Researcher: A glutamate on one helix of the target, a hymenopteran globin domain-containing protein, sits among several of the antibody's side chains. These are the sequences.

Target: MGSSVSLFWGSANDNVLDPATGLTGRQKKLVQNMWAVVRKEPIPNGVAIMLAYFKKYPEYQKVFTHFKDVPLEELSANKKFQAHCLNIVTALNNVIDSINDPALLEANLVAIGERHHRRGQTKEQFLHLKEVIAEVLRQKLGAKFTAETAEAWNKTIDAAYTGIFQPFST

Starting Fv: VH: EVQLVESGGGLVQPGGSLRLSCAASGFKISYYPMHWVRQAPGKGLEWVASIDPKEGSTSYADSVKGRFTISADTSKNTAYLQMNSLRAEDTAVYYCARDLILIKPYQFVYWGQGTLVTVSS VL: DIQMTQSPSSLSASVGDRVTITCRASQSIGDNLAWYQQKPGKAPKLLIYSANYLWSGVPSRFSGSRSGTDFTLTISSLQPEDFATYYCQQGYSSSNIRITFGQGTKVEIK

Predicted starting complex, target first:
């Protein structure tokens, strides 16, 4: 929760970096506005991300026992896969919705990290996912995914990974 | 839901020893730097010690260096302050505090209620 | 060590007054400054982090600012619950963590 000035105009410091995230108020607005478009279609966009992920890193599909043997061309219709893709978009929603509340953001990020660490997922898998998400956003949004928005997005994911990786070994 | 509860304060003679505990709930202390800050009666706040369990590093104020030891037991989710060779000027309320991991400068977000240490003959 | 010189040590004010408290660092600390409020018998509460960011749940009448090594906490319209002692704190370190507080400013009812 921010100040009443922050709620009206976003961050009170539109041109000053928030040290918790490394983002200016303007950059937070860019990310929130871009993500508002993407989150309107959570299953199609989540599916696009995870299909691109498995296409680029086929070994990562084998980690998911419920659909490890499903051909890529059949995954989009698979309901267990769709449910997983929705969970990914929901996790991103939670991160972006809490971007102005560092205490809430930290709690969300650590919870995500604990769940994934327990399942044996690695930092490398997350870093590869960051690349894939940015590529899919560029393809989906075209000219609307400006260099400025892409920079703000990458900083958001970097900040998120700081918290997500806390339960992981150093 | 983050909570810090200090215990172990009391009356002790000069030269004595005491161990303070800071029981944490709502988070794992292995993820966060932990700090001790004290306040003498009617006086301001004074930082005492810090521990970063991920890096294993500790830091102490000059006034306590060599006499106090900060530590953490992750299995009990508890931080400690071992205080040896106590002096009258160590009389204070001792607070434990926690940072956020997202804020690099040490900004003490969560504080316990404090525990009183009185060093008097 | 970095000294934090806080002024005034105390002040008297009425509800509705604009209150300004200053803190000066003995060397550059960038934005690495926090402001705390403490009421008698209670632990301090974080108000402002990184010089000018309001912590979660802190009323908008509180604000922080920086000019070089001079930092200011402002309460735009003092409320009855704002009568307390206020501390600044730096946590900057280039090689060793050396955390210091200002000596405090007691805000009293006039």
């Amino acid at each position: 929760m921010g100040s009443s000035v922050s709620l009206f105009w976003g961050s009170a410091n539109d041109n000053v970096l928030d040290p918790a995230t490394g983002l200016t108020g303007r950059q937070k607005k860019l990310v929130q506005n871009m993500w508002a478009v993407v989150r309107k279609e959570p299953i199609p966009n989540g599916v696009a991300i995870m299909l691109a992920y498995f296409k680029k890193y086929p070994e990562y599909q084998k980690v998911f026992t419920h659909f490890k043997d499903v051909p890529l061309e059949e995954l989009s219709a698979n309901k267990k896969f769709q449910a997983h893709c929705l969970n990914i978009v929901t996790a991103l929603n939670n991160v972006i919705d809490s971007i102005n509340d560092p205490a809430l953001l930290e709690a969300n990020l650590v919870a995500i990290g604990e769940r994934h660490h327990r399942r044996g997922q690695t930092k490398e898998q997350f870093l590869h996912l960051k690349e894939v998400i940015a590529e899919v956003l560029r393809q989906k949004l075209g000219a609307k995914f400006t260099a400025e928005t892409a920079e703000a997005w990458n900083k958001t994911i970097d900040a998120a990974y700081t918290g997500i990786f806390q339960p992981f070994s150093t | 839901e983050v909570q810090l509860v200090e215990s172990g304060g009391g009356l002790v003679q000069p030269g004595g020893s005491l161990r303070l505990s800071c029981a944490a709930s709502g988070f794992k202390i292995s993820y966060y730097p932990m700090h001790w800050v004290r306040q003498a009666p009617g006086k301001g706040l004074e930082w005492v010690a810090s521990i970063d369990p991920k890096e294993g590093s500790t830091s102490y104020a000059d006034s306590v260096k060599g006499r106090f030891t900060i530590s953490a037991d992750t299995s009990k989710n508890t931080a400690y302050l071992q205080m040896n060779s106590l002096r009258a000027e160590d009389t204070a309320v001792y607070y434990c505090a926690r940072d956020l991991i997202l804020i690099k400068p040490y900004q003490f977000v969560y504080w316990g209620q404090g525990t009183l240490v009185t060093v008097s003959s | 060590d970095i000294q934090m010189t806080q002024s005034p040590s105390s002040l008297s004010a009425s509800v509705g007054d604009r209150v300004t408290i200053t803190c000066r660092a003995s060397q550059s600390i960038g934005d690495n400054l926090a402001w705390y409020q403490q009421k008698p018998g209670k632990a301090p509460k974080l108000l402002i982090y990184s010089a000018n960011y309001l912590w979660s749940g802190v009323p908008s009448r509180f604000s922080g600012s920086r000019s070089g090594t001079d930092f200011t906490l402002t309460i735009s319209s003092l409320q009855p619950e704002d009568f307390a002692t206020y501390y600044c704190q730096q946590g900057y370190s280039s090689s060793n963590i050396r955390i210091t507080f200002g000596q405090g400013t007691k805000v009293e009812i006039k």

Modeller: That glutamate is E106, which forms a salt bridge with VH R98. Numbering is sequential along each chain. Structures and binding effects are all computed, not measured, and a model's interface score compares each mutant with the template, the best design so far.

Researcher: What does VL S56F do?

Modeller: The serine only grazes target M1 and D101. The mutant is far inferior by the score and has no reliable pose. A bulky ring may not fit beside D101.

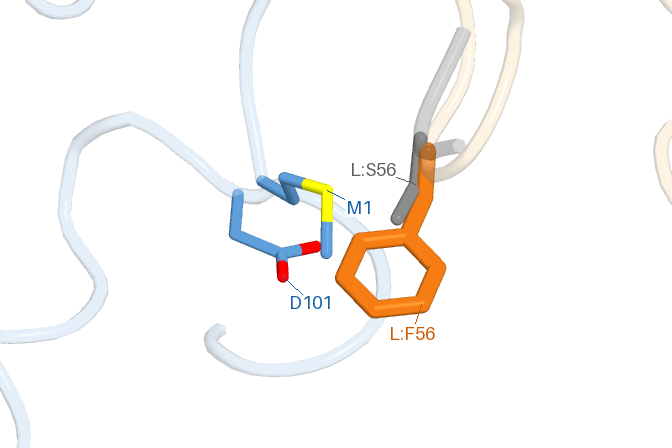
VL S56F overlaid on the template's pose near target M1 and D101, with the old side chain gray, the new orange and target residues blue. Throughout, dashed lines are the polar contacts of just the one model drawn; only those that persist from model to model count as bonds in the text.

Researcher: And VH L100Q, in CDR-H3?

Modeller: The leucine rests against target P102 and E106. Glutamine is inferior by the score, with no dependable placement. A flexible amide probably covers the proline less well.

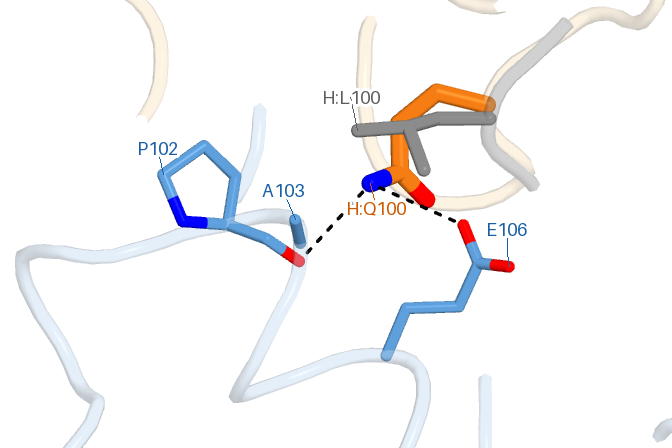
VH L100Q near target P102, A103 and E106.

Researcher: What about VH L102N with VL Y53F?

Modeller: The leucine nestles among target A20, L105, E106, L109 and T162. The tyrosine lies along the N13–P19 stretch, hydrogen-bonding to the V16 and D18 backbone. By the score, the pair is far inferior, and its pose is uncertain. Putting an amide in a largely hydrophobic patch could be responsible, as could losing the hydroxyl.

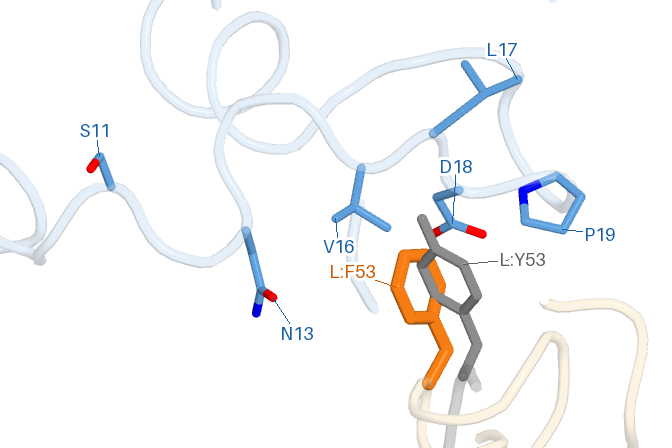
VL Y53F near target N13 and V16–P19.

Researcher: Suppose VH Y110R accompanies VL S50K?

Modeller: The tyrosine brushes target A103, and the serine sits against P19. This mutant ranks far inferior by the score, without a trustworthy pose. Long, charged side chains may suit neither nonpolar neighbour.

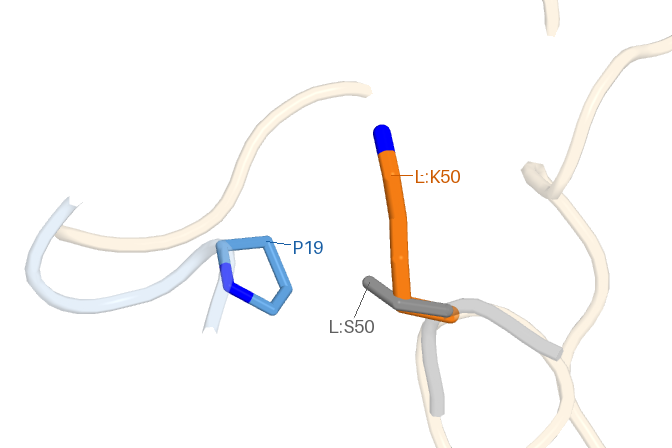
VL S50K beside target P19.

Researcher: How does VH Y32K with VL S50N fare?

Modeller: The tyrosine leans on target E106 and hydrogen-bonds to it, while the serine meets P19. The result is far inferior by the score, and no convincing pose emerges. Lysine could pair with glutamate in principle, but the missing ring or the crowding at P19 may matter more.

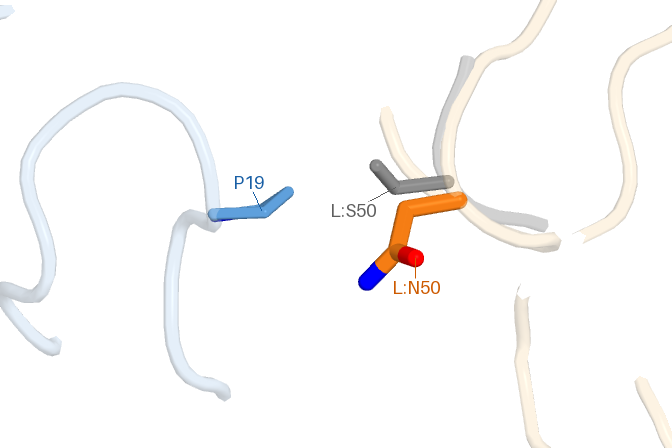
VL S50N beside target P19.

Researcher: And VH I101N plus VL L54I?

Modeller: The isoleucine lies against target E106 and Q166, whereas the leucine has no lasting contact. Together the substitutions are far inferior by the score, leaving the pose unresolved. I suspect lost nonpolar packing at VH 101, though that change is not isolated.

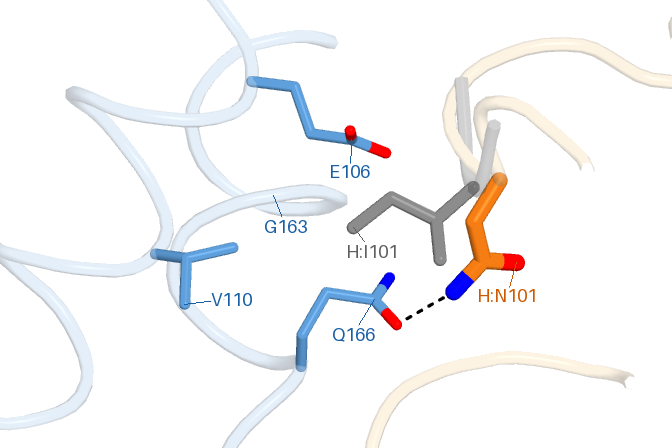
VH I101N among target E106, V110, G163 and Q166.

Researcher: What happens with VH Y32F and VH L100E?

Modeller: Both original residues touch target E106, and the leucine also covers P102. The score rates the mutant far inferior, with no reliable placement. It removes a hydrogen-bond donor and brings a negative charge near E106, either of which could hurt.

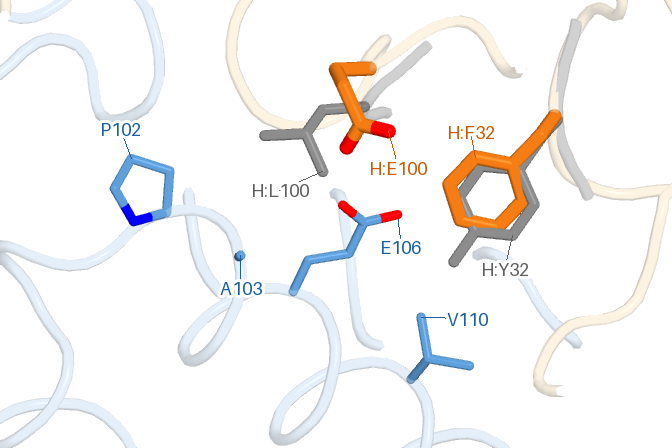
VH L100E and Y32F overlaid on the template's pose near target P102, A103, E106 and V110.

Researcher: And VH L100H?

Modeller: This replaces the same leucine against target P102 and E106. It is superior by the score and becomes the template. Histidine keeps both contacts and adds a hydrogen bond to the P102 backbone, so its ring seems to supply packing and polarity together. Nearby, VH I101 reaches target G163, and VL Y49 gains A20 and P102, although VH L102 loses E106 and VL Y53 loses N13.

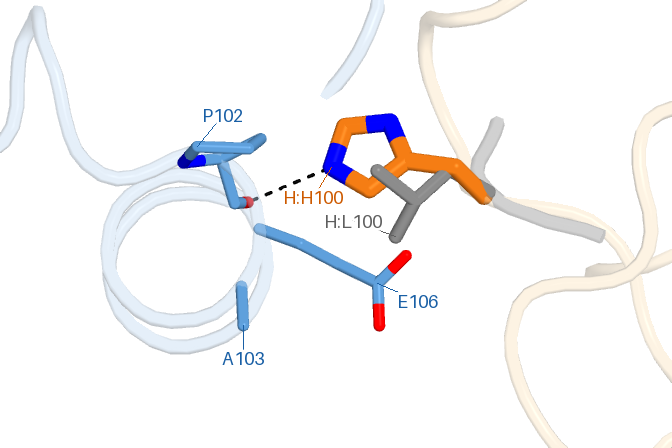
VH L100H near target P102, A103 and E106.

Researcher: What does VL S56N do there?

Modeller: In this template the serine hydrogen-bonds to target D101 and the A103 backbone. Asparagine proves inferior by the score. It keeps the D101 bond but loses the other, and VL Y53 gives up backbone bonds to V16 and L17. As with phenylalanine, the extra size may displace CDR-L2.

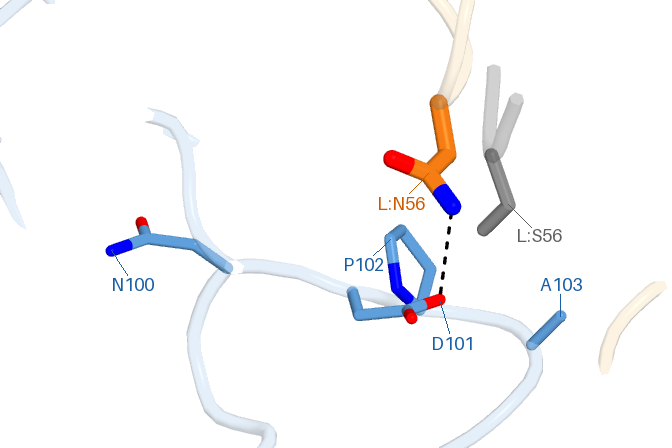
VL S56N near target N100–A103.

Researcher: How about VH Y32H with VL S94T?

Modeller: The tyrosine rests on target E106, and the serine makes no stable contact. This combination is far inferior by the score, with an uncertain pose. The smaller ring may cover E106 poorly, but the threonine could contribute.

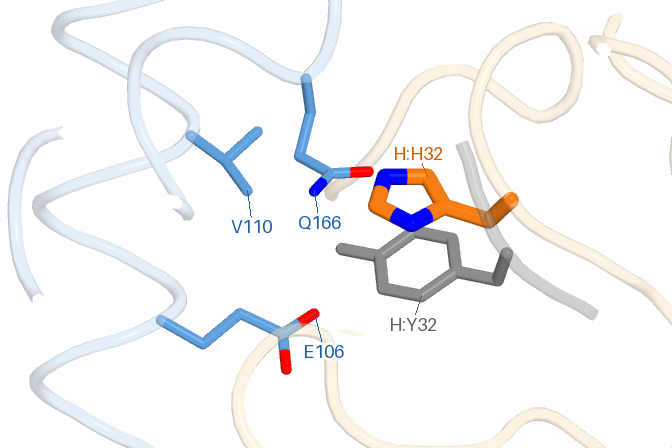
VH Y32H near target E106, V110 and Q166.

Researcher: And VH P33E with VL Y53N?

Modeller: The proline has no regular target contact, while the tyrosine lies along V16–P19 and bonds to its backbone. By the score this mutant is superior, so both substitutions enter the template. The asparagine keeps only the L17 backbone bond, the glutamate finds no steady partner, and VL Y49 loses A20. These contacts don't explain the gain, and neither substitution can be credited alone.

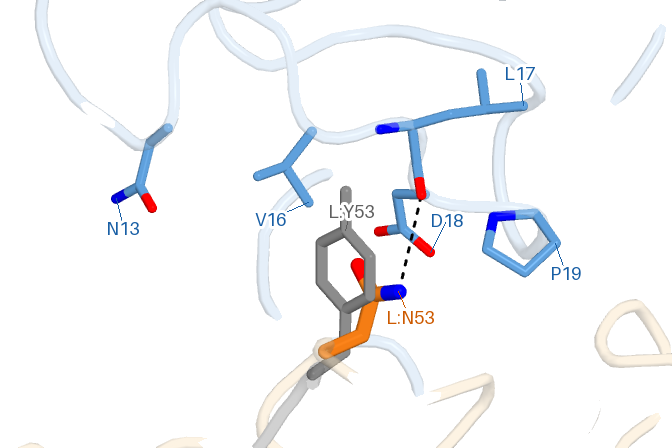
VL Y53N near target N13 and V16–P19.

Researcher: What about VH Y31N with VH H100N?

Modeller: The tyrosine spans target V110, E114, Q166 and P167, hydrogen-bonding to E114, and the histidine holds P102 and E106. The pair comes out far inferior by the score and lacks a dependable pose. Small amides probably cannot replace the surface of the rings.

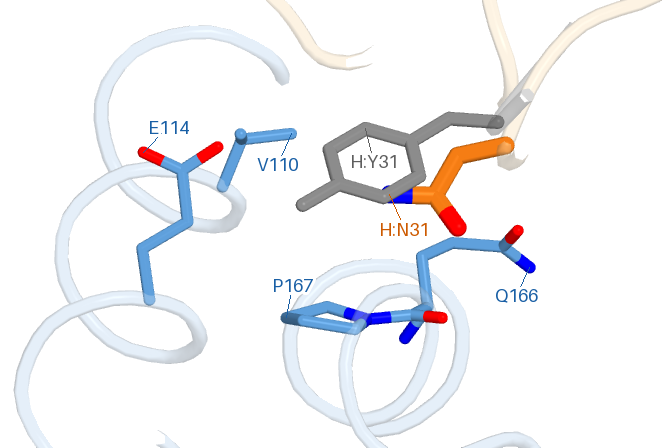
VH Y31N among target V110, E114, Q166 and P167.

Researcher: And VH D52N with VH Q107A?

Modeller: Neither residue consistently touches the target. The mutant is superior by the score, and both substitutions carry forward. The new residues also stay clear, and a hydrogen bond from VH Y32 to target E106 disappears. The benefit may be indirect, through loop shape or less negative charge facing an acidic site.

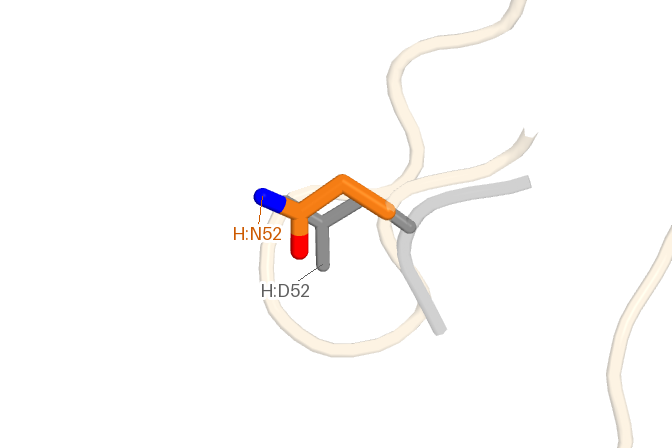
VH D52N, with no target residue close enough to draw.

Researcher: What does VH Y32H do by itself?

Modeller: The tyrosine still rests on target E106. Histidine is inferior by the score. It scarcely reaches E106, suggesting that the larger ring is useful even without a hydrogen bond.

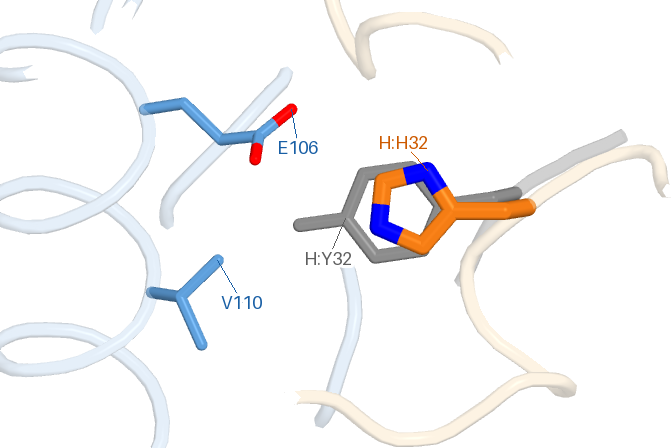
VH Y32H near target E106 and V110.

Researcher: And VH D99G?

Modeller: The aspartate only skims target E106. The mutant is about level by the score, so the template stays. Glycine makes similarly marginal contact, and this side chain apparently contributes little.

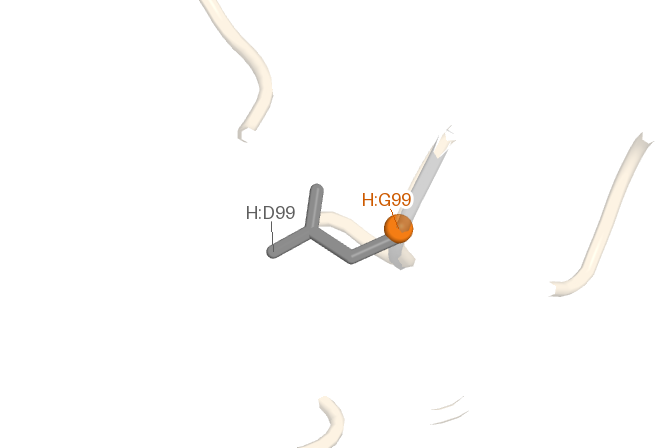
VH D99G, with no target residue close enough to draw.

Researcher: Which design is best overall?

Modeller: The one with VH P33E, D52N, L100H and Q107A, plus VL Y53N. It is far superior to the start by the score, with a confidently predicted interface.

Final Fv: VH: EVQLVESGGGLVQPGGSLRLSCAASGFKISYYEMHWVRQAPGKGLEWVASINPKEGSTSYADSVKGRFTISADTSKNTAYLQMNSLRAEDTAVYYCARDHILIKPYAFVYWGQGTLVTVSS VL: DIQMTQSPSSLSASVGDRVTITCRASQSIGDNLAWYQQKPGKAPKLLIYSANNLWSGVPSRFSGSRSGTDFTLTISSLQPEDFATYYCQQGYSSSNIRITFGQGTKVEIK

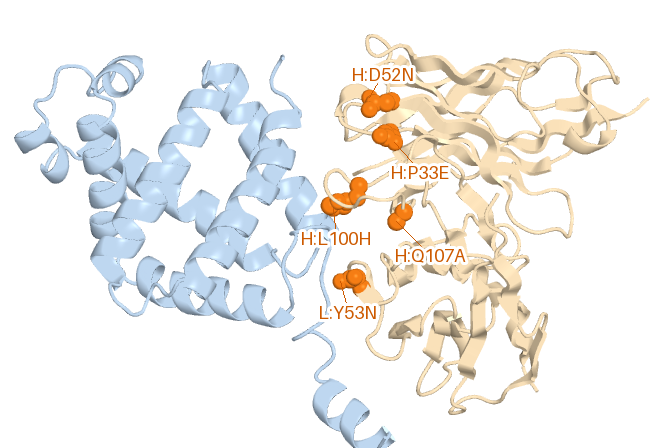
The final complex, with the target pale blue, the binder pale orange and changed side chains as orange spheres.

Researcher: So what does this target want?

Modeller: The predictions favor surrounding target E106 with VH R98 for charge, Y32 for aromatic packing, and H100 for a ring that also bonds to the P102 backbone. They retain hydrophobic VH I101, L102 and I103, and VH Y31 across V110 and E114, though evidence for these comes from paired substitutions or contacts alone. VL Y49 and W55 cover P102, and asparagine suffices at VL 53 to bond with the L17 backbone. They favor a small serine at VL 56 and, less certainly, at VL 50. They discourage enlarging those serines, shrinking VH Y32, or putting amides or an acid in place of the CDR-H3 packing residues.